# Shaping a minibinder for a DUF3347 protein

The starting design is a 67-residue minibinder that lays its first helix against a DUF3347 domain-containing protein from Flavobacteriaceae. All structures and binding outcomes here are computational estimates, and none has been measured.

Target sequence: MRKTILTFLFVTCCISMNAQSTIDRATIKSSPDQVAEFCMEDIKLLSENFNQITDKQVKALYNLFEIKYTALSKDLTEKELTDLTNSIKERTKIVLGDDLYIEVSQNQDLFYRITGLAYLAQE

Starting design: NELEKRIKEFERKAAISIRIFRVLAKSAIEDLVEEGGDIDDAIETIQRYKRIPDKFIEEDLIELLNQ

Modelled complex:
Amino acid sequence: MRKTILTFLFVTCCISMNAQSTIDRATIKSSPDQVAEFCMEDIKLLSENFNQITDKQVKALYNLFEIKYTALSKDLTEKELTDLTNSIKERTKIVLGDDLYIEVSQNQDLFYRITGLAYLAQE
Amino acid sequence: NELEKRIKEFERKAAISIRIFRVLAKSAIEDLVEEGGDIDDAIETIQRYKRIPDKFIEEDLIELLNQ
Repeated sequence: MRKTILTFLFVTCCISMNAQSTIDRATIKSSPDQVAEFCMEDIKLLSENFNQITDKQVKALYNLFEIKYTALSKDLTEKELTDLTNSIKERTKIVLGDDLYIEVSQNQDLFYRITGLAYLAQE
Repeated sequence: NELEKRIKEFERKAAISIRIFRVLAKSAIEDLVEEGGDIDDAIETIQRYKRIPDKFIEEDLIELLNQ
């Protein structure tokens, strides 16, 4: 018996109760099979706050966040983490375009989560 | 009332999640077909092994909401 979309929706809703909180590195490292869910949650948070996210942008954001979470699942030096977050930030701007990127950057908690900047600010 | 507001917000967030899943599933199916696969085989493959909901997802959701 398949407990398909309702099970998925309930799990997603429970996971996103602290939706703008950054997923900690230990969780990412211990759950490599959940990268797709982490990516979709980032896109969900963006779409909940900004209703102009297009289908093309959804596809591009997924690929970008997959790179982010795959890298975060590894042991990174501080330089590698800085380089990663700068790259994600730059690519996010390209995907969203300047106007939407500025609006997203004003939502600091969300911006820090999706770019990975929260992991640098922990120092 | 407060209950109606909470249900409407849940429905909005659920619709966003379903849209994201459908966009990504469509992209994966299109990639498999572009690689030379048959579209019906690609759909069955994605539904069986990927995150794509099975062909009864909307029916399952409607059934649960009606209970």

At one end of the contact face, binder Arg12, Lys13 and Ile16 gather around target Glu48, while binder Phe10 rests on target Cys13. Binder Arg19 reaches the backbone of target Ile53 and the acidic side chain of Asp55. Farther along, binder Ile20, Val23, Leu24 and Ser27 cover a target surface that includes the hydrophobic Met40, Ile43, Val58 and Tyr62, along with Lys44 and Lys59. Each change is made to the working design, the best so far, and judged against it.

## Along the first helix

Problem: What happens when binder Lys13 changes to Arg and Arg19 to Gln?

Solution: Predicted binding is weaker, so neither change is kept. Arg13 adds a salt bridge to target Glu48, but the binder shifts, and Gln19 offers only a hydrogen bond to target Asp55 where arginine has a salt bridge and a bond to the Ile53 backbone. That loss may outweigh the gain, though the two changes cannot be separated.

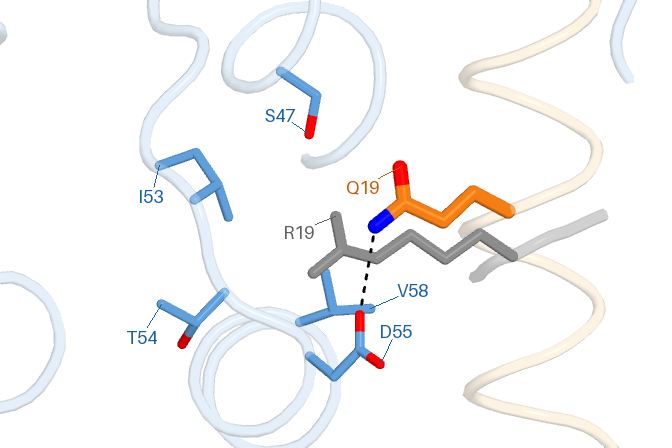
Binder Arg19 to Gln, with the old side chain gray, the new one orange, and target Ser47, Ile53, Thr54, Asp55 and Val58 blue. In every panel, a dashed line is a polar contact in that particular model; the description keeps to bonds found in a majority of the models.

Problem: How does a design with binder Arg12 to Asn and Ile20 to Leu fare?

Solution: It is less likely to bind, by the model, and is set aside. Arg12 normally hydrogen-bonds to the backbone of target Glu48, and Ile20 lies against target Ile43 and Lys44. Asparagine may be too short, or leucine may branch in an unsuitable place, but this design cannot be placed reliably enough to tell.

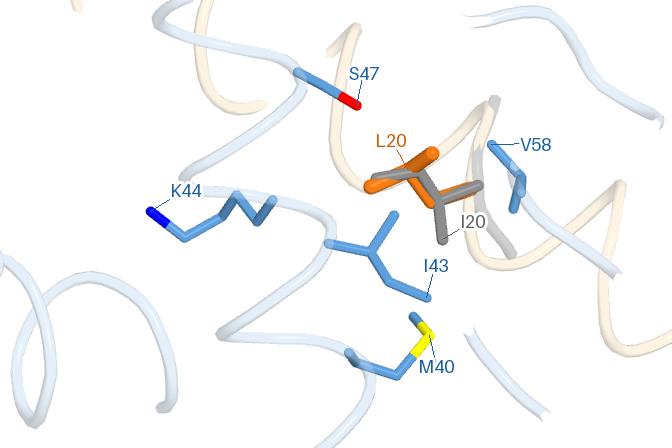
Binder Ile20 to Leu, among target Met40, Ile43, Lys44, Ser47 and Val58.

Problem: What comes of changing binder Lys5 to Arg, early in the first helix?

Solution: Predicted affinity is about the same, and Lys5 stays. The pose moves, but neither side chain makes lasting contact with the target, which probably explains why exchanging one positive residue for another matters so little.

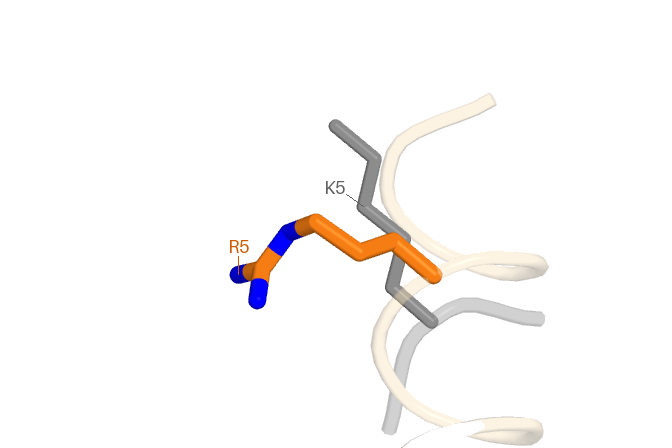
Binder Lys5 to Arg, with no target residue close enough to draw.

Problem: What does binder Ile16 to Leu do?

Solution: The predicted effect is negative, and Ile16 is retained. Both side chains lie against target Ser47 and Glu48, so the contacts alone do not explain the result. The binder does shift, suggesting that leucine, which branches farther from the backbone, fits this surface differently.

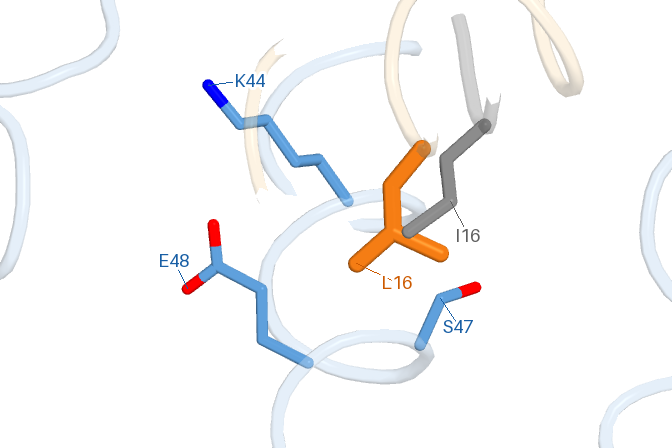
Binder Ile16 to Leu, beside target Lys44, Ser47 and Glu48.

Problem: What if binder Lys13 changes to Asn?

Solution: Predicted affinity decreases, so the change is dropped. Asparagine still touches target Glu48 in an altered pose, but it is shorter and neutral. Lysine's positive charge plausibly suits this acidic neighbor even without a steady salt bridge.

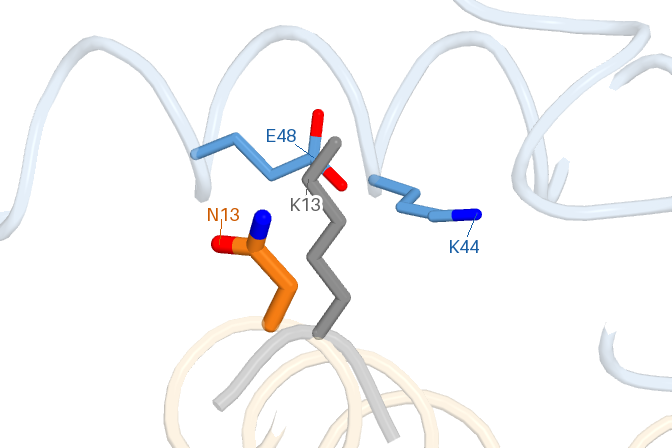
Binder Lys13 to Asn, near target Lys44 and Glu48.

Problem: How does the design respond to binder Ser27 to Gly?

Solution: Predicted binding is essentially unchanged, and the working design keeps serine. Ser27 leans on target Lys59, whereas glycine, with no side chain, only grazes it as the binder moves. This contact appears to contribute little at this stage.

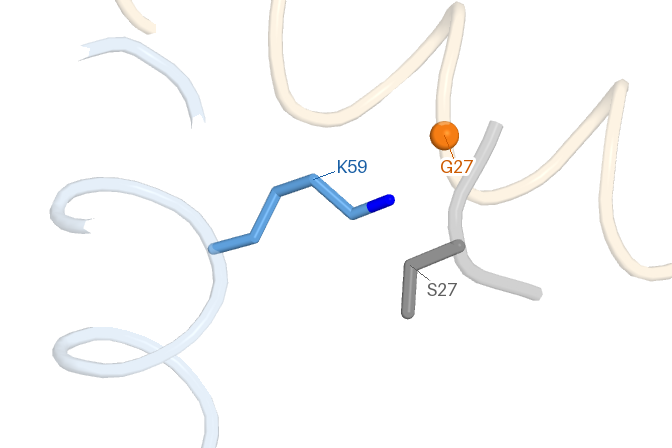
Binder Ser27 to Gly, next to target Lys59.

## Around the contact face

Problem: What follows from binder Ala14 to Leu in the first helix, together with Asp54 to Asn in the second?

Solution: Predicted binding is stronger, and this becomes the working design. Neither position holds a steady target contact before or after, but the binder resettles. Its Arg12 now lies against target Glu48, and its Arg19 meets target Thr54 and hydrogen-bonds to that residue's backbone, while its Val23 leaves target Lys59. The benefit seems indirect and could come from the added bulk, the removed negative charge, or both.

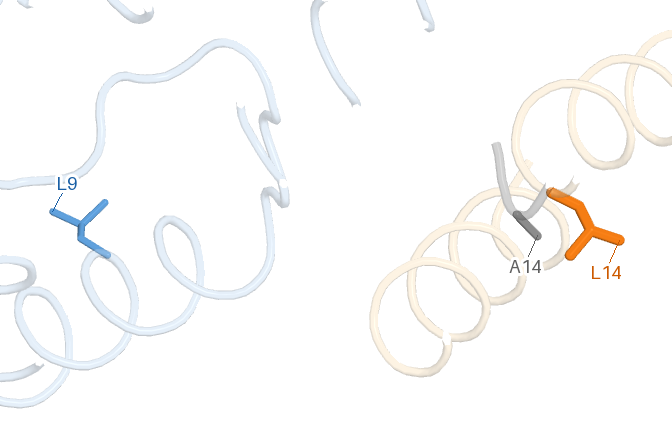
Binder Ala14 to Leu, with target Leu9.

Problem: What is the effect of binder Arg12 to Gln?

Solution: Predicted affinity decreases sharply, and Arg12 stays. Arginine rests on target Glu48 and bonds to its backbone, while the shorter, neutral glutamine finds no lasting partner. In the shifted pose, binder Arg19 also loses target Thr54, and binder Ile20 loses target Met40. Arg12 therefore looks like an anchor that helps position the rest of the helix.

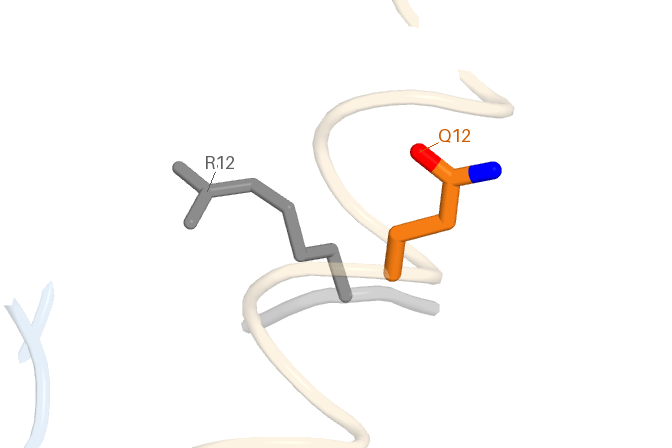
Binder Arg12 to Gln, with the old binder laid onto the new pose and no target residue near enough to draw.

## The hydrophobic patch and its neighbors

Problem: How do binder Val23 to Met and Leu24 to Tyr work together?

Solution: The design is far less likely to bind, by the model, and both changes are discarded. In the working design, Val23 meets target Asp55 and Val58, and Leu24 sits among target Met40, Val58 and Tyr62. Two larger side chains may crowd this area, although no dependable pose emerges to show it.

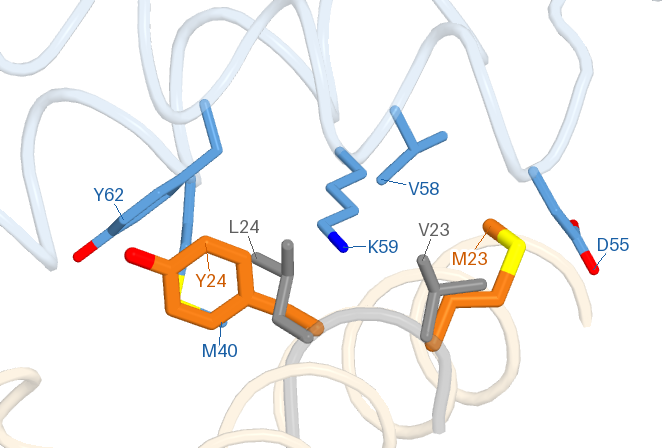
Binder Val23 to Met and Leu24 to Tyr, laid onto the earlier pose with target Met40, Asp55, Val58, Lys59 and Tyr62.

Problem: What does binder Leu24 to Tyr do alone?

Solution: The predicted effect is strongly negative, so leucine remains. Again the binder has no reliable placement, showing that this change is enough to disrupt the modelled complex. The space beside target Met40, Val58 and Tyr62 probably suits leucine better than a rigid ring with a polar hydroxyl. The effect of binder Met23 alone remains unknown.

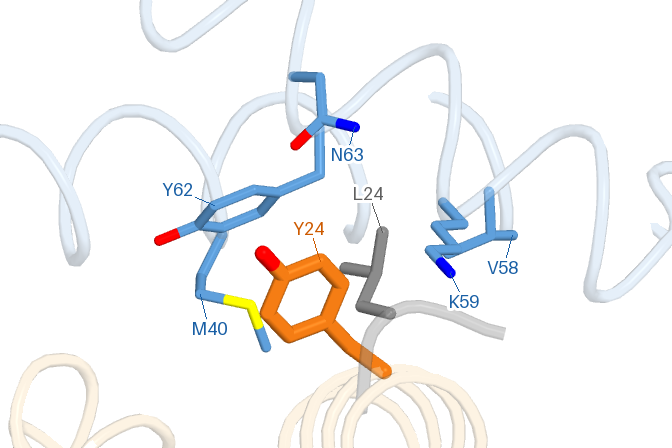
Binder Leu24 to Tyr, among target Met40, Val58, Lys59, Tyr62 and Asn63.

Problem: What happens with binder Ile20 to Thr?

Solution: Predicted binding is weaker, and the change is not kept. Threonine touches the same target residues, Met40, Ile43 and Lys44, but is smaller and more polar, so it probably covers their nonpolar surfaces less well. The pose also shifts, costing binder Arg12, Arg19 and Pro53 their packing against target Glu48, Thr54 and Met40, respectively.

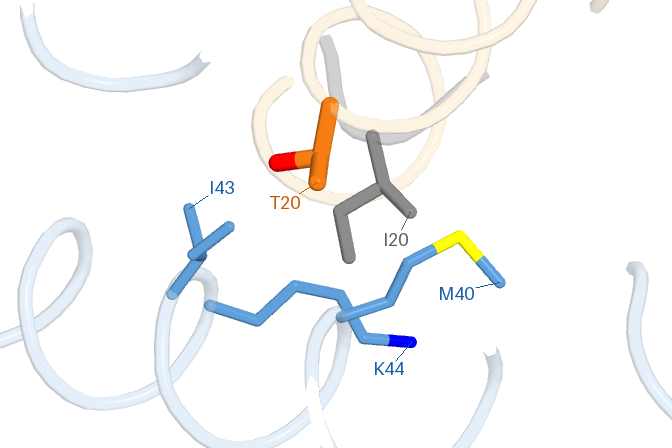
Binder Ile20 to Thr near target Met40, Ile43 and Lys44, with the old binder laid onto the new pose.

Problem: What happens with binder Ile20 to Phe?

Solution: Predicted affinity decreases greatly, leaving Ile20 in place. The model cannot settle on a pose, so the new contacts are unknown. The ring may be too bulky for the space isoleucine fills against target Met40, Ile43 and Lys44. Taken with threonine, this suggests that both shape and hydrophobicity matter here.

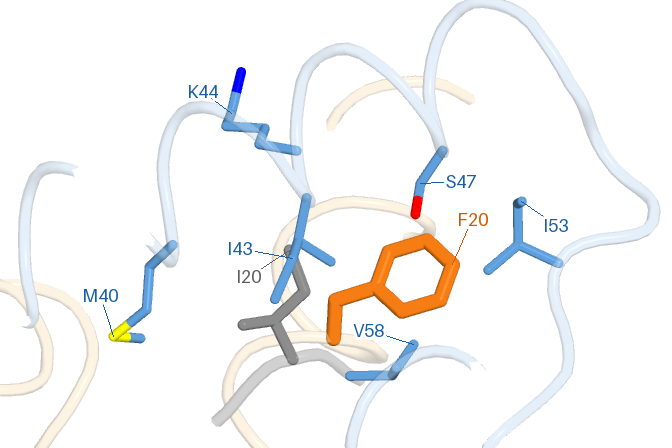
Binder Ile20 to Phe, laid onto the earlier pose with target Met40, Ile43, Lys44, Ser47, Ile53 and Val58.

Problem: How does binder Lys13 to Ile affect the design?

Solution: Predicted binding is much weaker, and lysine stays. Isoleucine leaves target Glu48 for target Cys13, while binder Leu14 and Ile18 pick up target Leu9. Meanwhile, binder Arg19 loses target Thr54, and binder Arg22 loses its salt bridge to target Asp55. The new hydrophobic contacts near the target's amino terminus apparently do not repay the losses at the main site.

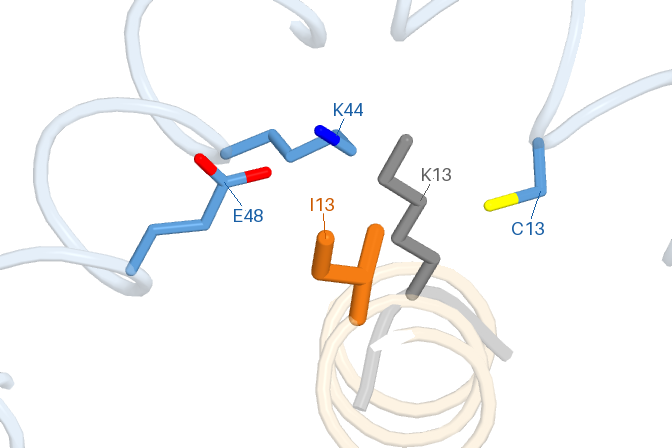
Binder Lys13 to Ile with target Cys13, Lys44 and Glu48, the old binder laid onto the new pose.

Problem: What comes of binder Val23 to Ile?

Solution: The design is less likely to bind, by the model, so valine is retained. Isoleucine keeps target Asp55 and Val58 and adds Lys59, while binder Ser17 gains target Lys44 and binder Phe21 gains target Met40. However, binder Arg12 no longer lies against target Glu48, and binder Arg19 lets go of target Thr54. The extra bulk may shift the helix away from more valuable contacts.

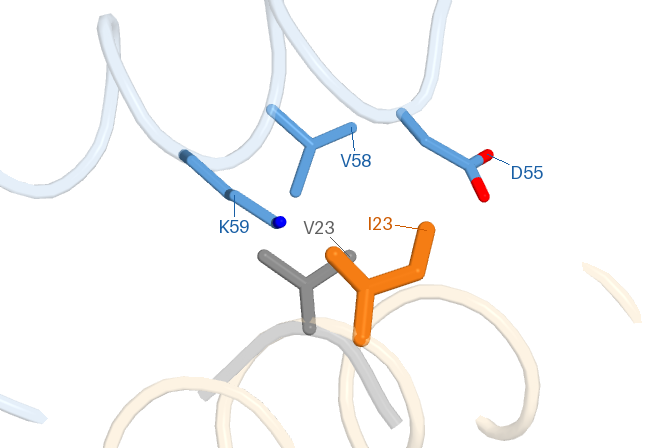
Binder Val23 to Ile beside target Asp55, Val58 and Lys59, with the old binder laid onto the new pose.

## The rim and the second helix

Problem: What does binder Ala28 to Val do, farther along the first helix?

Solution: Predicted affinity increases greatly, and the change joins the working design. Neither residue has a steady target contact. Elsewhere, Tyr49 in the binder's second helix gains target Tyr62, while binder Arg19 and Leu24 lose their packing against target Thr54 and Val58, respectively. Valine may improve how the binder's own helices fit together, but the contacts do not fully explain so large a gain.

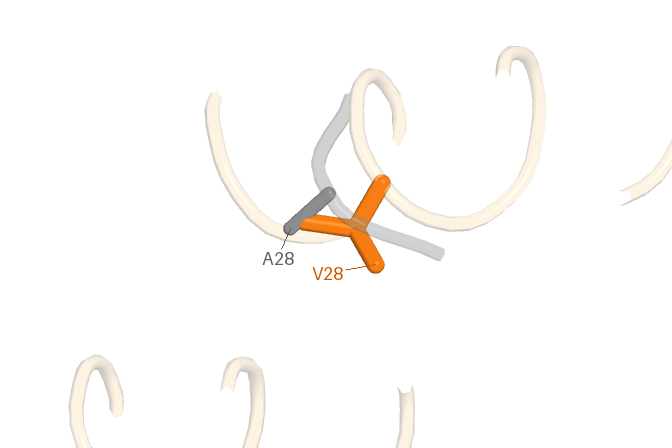
Binder Ala28 to Val, with no target residue close enough to draw.

Problem: What is the effect of binder Pro53 to Ala, in the second helix?

Solution: The predicted effect is positive, and alanine is carried forward. Proline rests on target Met40, which alanine only brushes, but binder Tyr49 now settles against that methionine. Alanine favors helices and restores a backbone hydrogen-bond donor, so it may let the second helix present Tyr49 better.

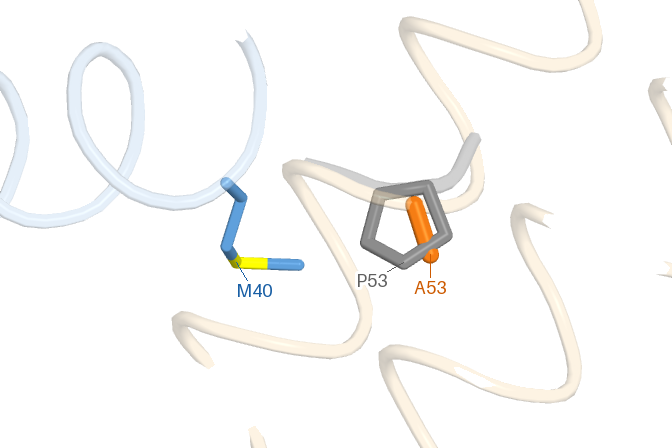
Binder Pro53 to Ala near target Met40, with the old binder laid onto the new pose.

Problem: What if binder Arg22, in the first helix, changes to Val?

Solution: The predicted effect is roughly neutral, and Arg22 stays. Its salt bridge to target Asp55 disappears, and valine makes no lasting contact in return. The bridge may be dispensable because binder Arg19 also pairs with that aspartate.

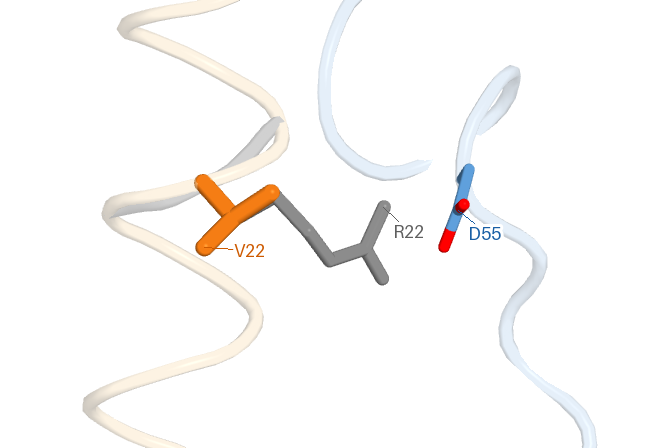
Binder Arg22 to Val, with target Asp55.

## The whole interface

The best design carries Ala14 to Leu, Ala28 to Val, Pro53 to Ala and Asp54 to Asn. Its predicted binding is much stronger than that of the starting design, and its interface is modelled with confidence.

Final design: NELEKRIKEFERKLAISIRIFRVLAKSVIEDLVEEGGDIDDAIETIQRYKRIANKFIEEDLIELLNQ

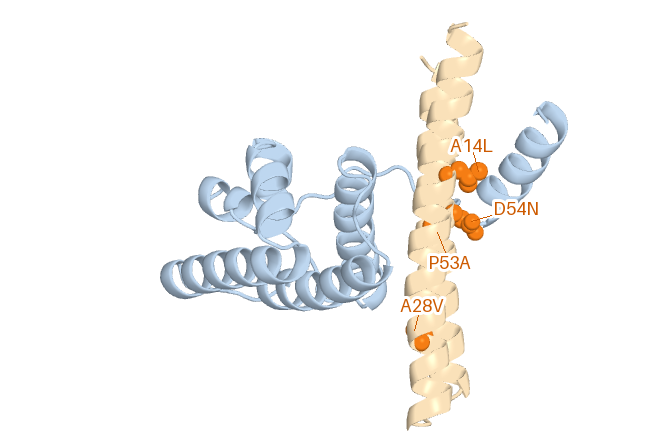
The final complex, with the target pale blue, the binder pale orange, and side chains that differ from the start as orange spheres.

In this complex, the binder's second helix adds Tyr49, Ile52 and Phe56 around target Met40. It also forms salt bridges from Arg48 and Arg51 to target Asp33, from Lys55 to target Glu37, and from Asp60 to target Lys44. None of these binder positions is varied, so their individual worth is unknown.

On the first helix, the predictions favor closely fitted aliphatic side chains: Ile16 against target Ser47 and Glu48, Ile20 against target Met40 and Ile43, Val23 against target Val58, and Leu24 against target Met40 and Tyr62. They also favor long, positive side chains, with binder Arg12 and Lys13 at target Glu48 and, less certainly, binder Arg19 at target Asp55 and the adjoining loop. Binder positions 5, 22 and 27 tolerate the changes tried.

The predictions argue against aromatic rings at binder positions 20 and 24, a small polar residue at 20, leucine at 16, extra bulk at 23, and neutral replacements at 12 and 13. They favor preserving that contact face and adjusting the binder around it, with valine at 28, alanine at 53, and the pairing of leucine at 14 with asparagine at 54.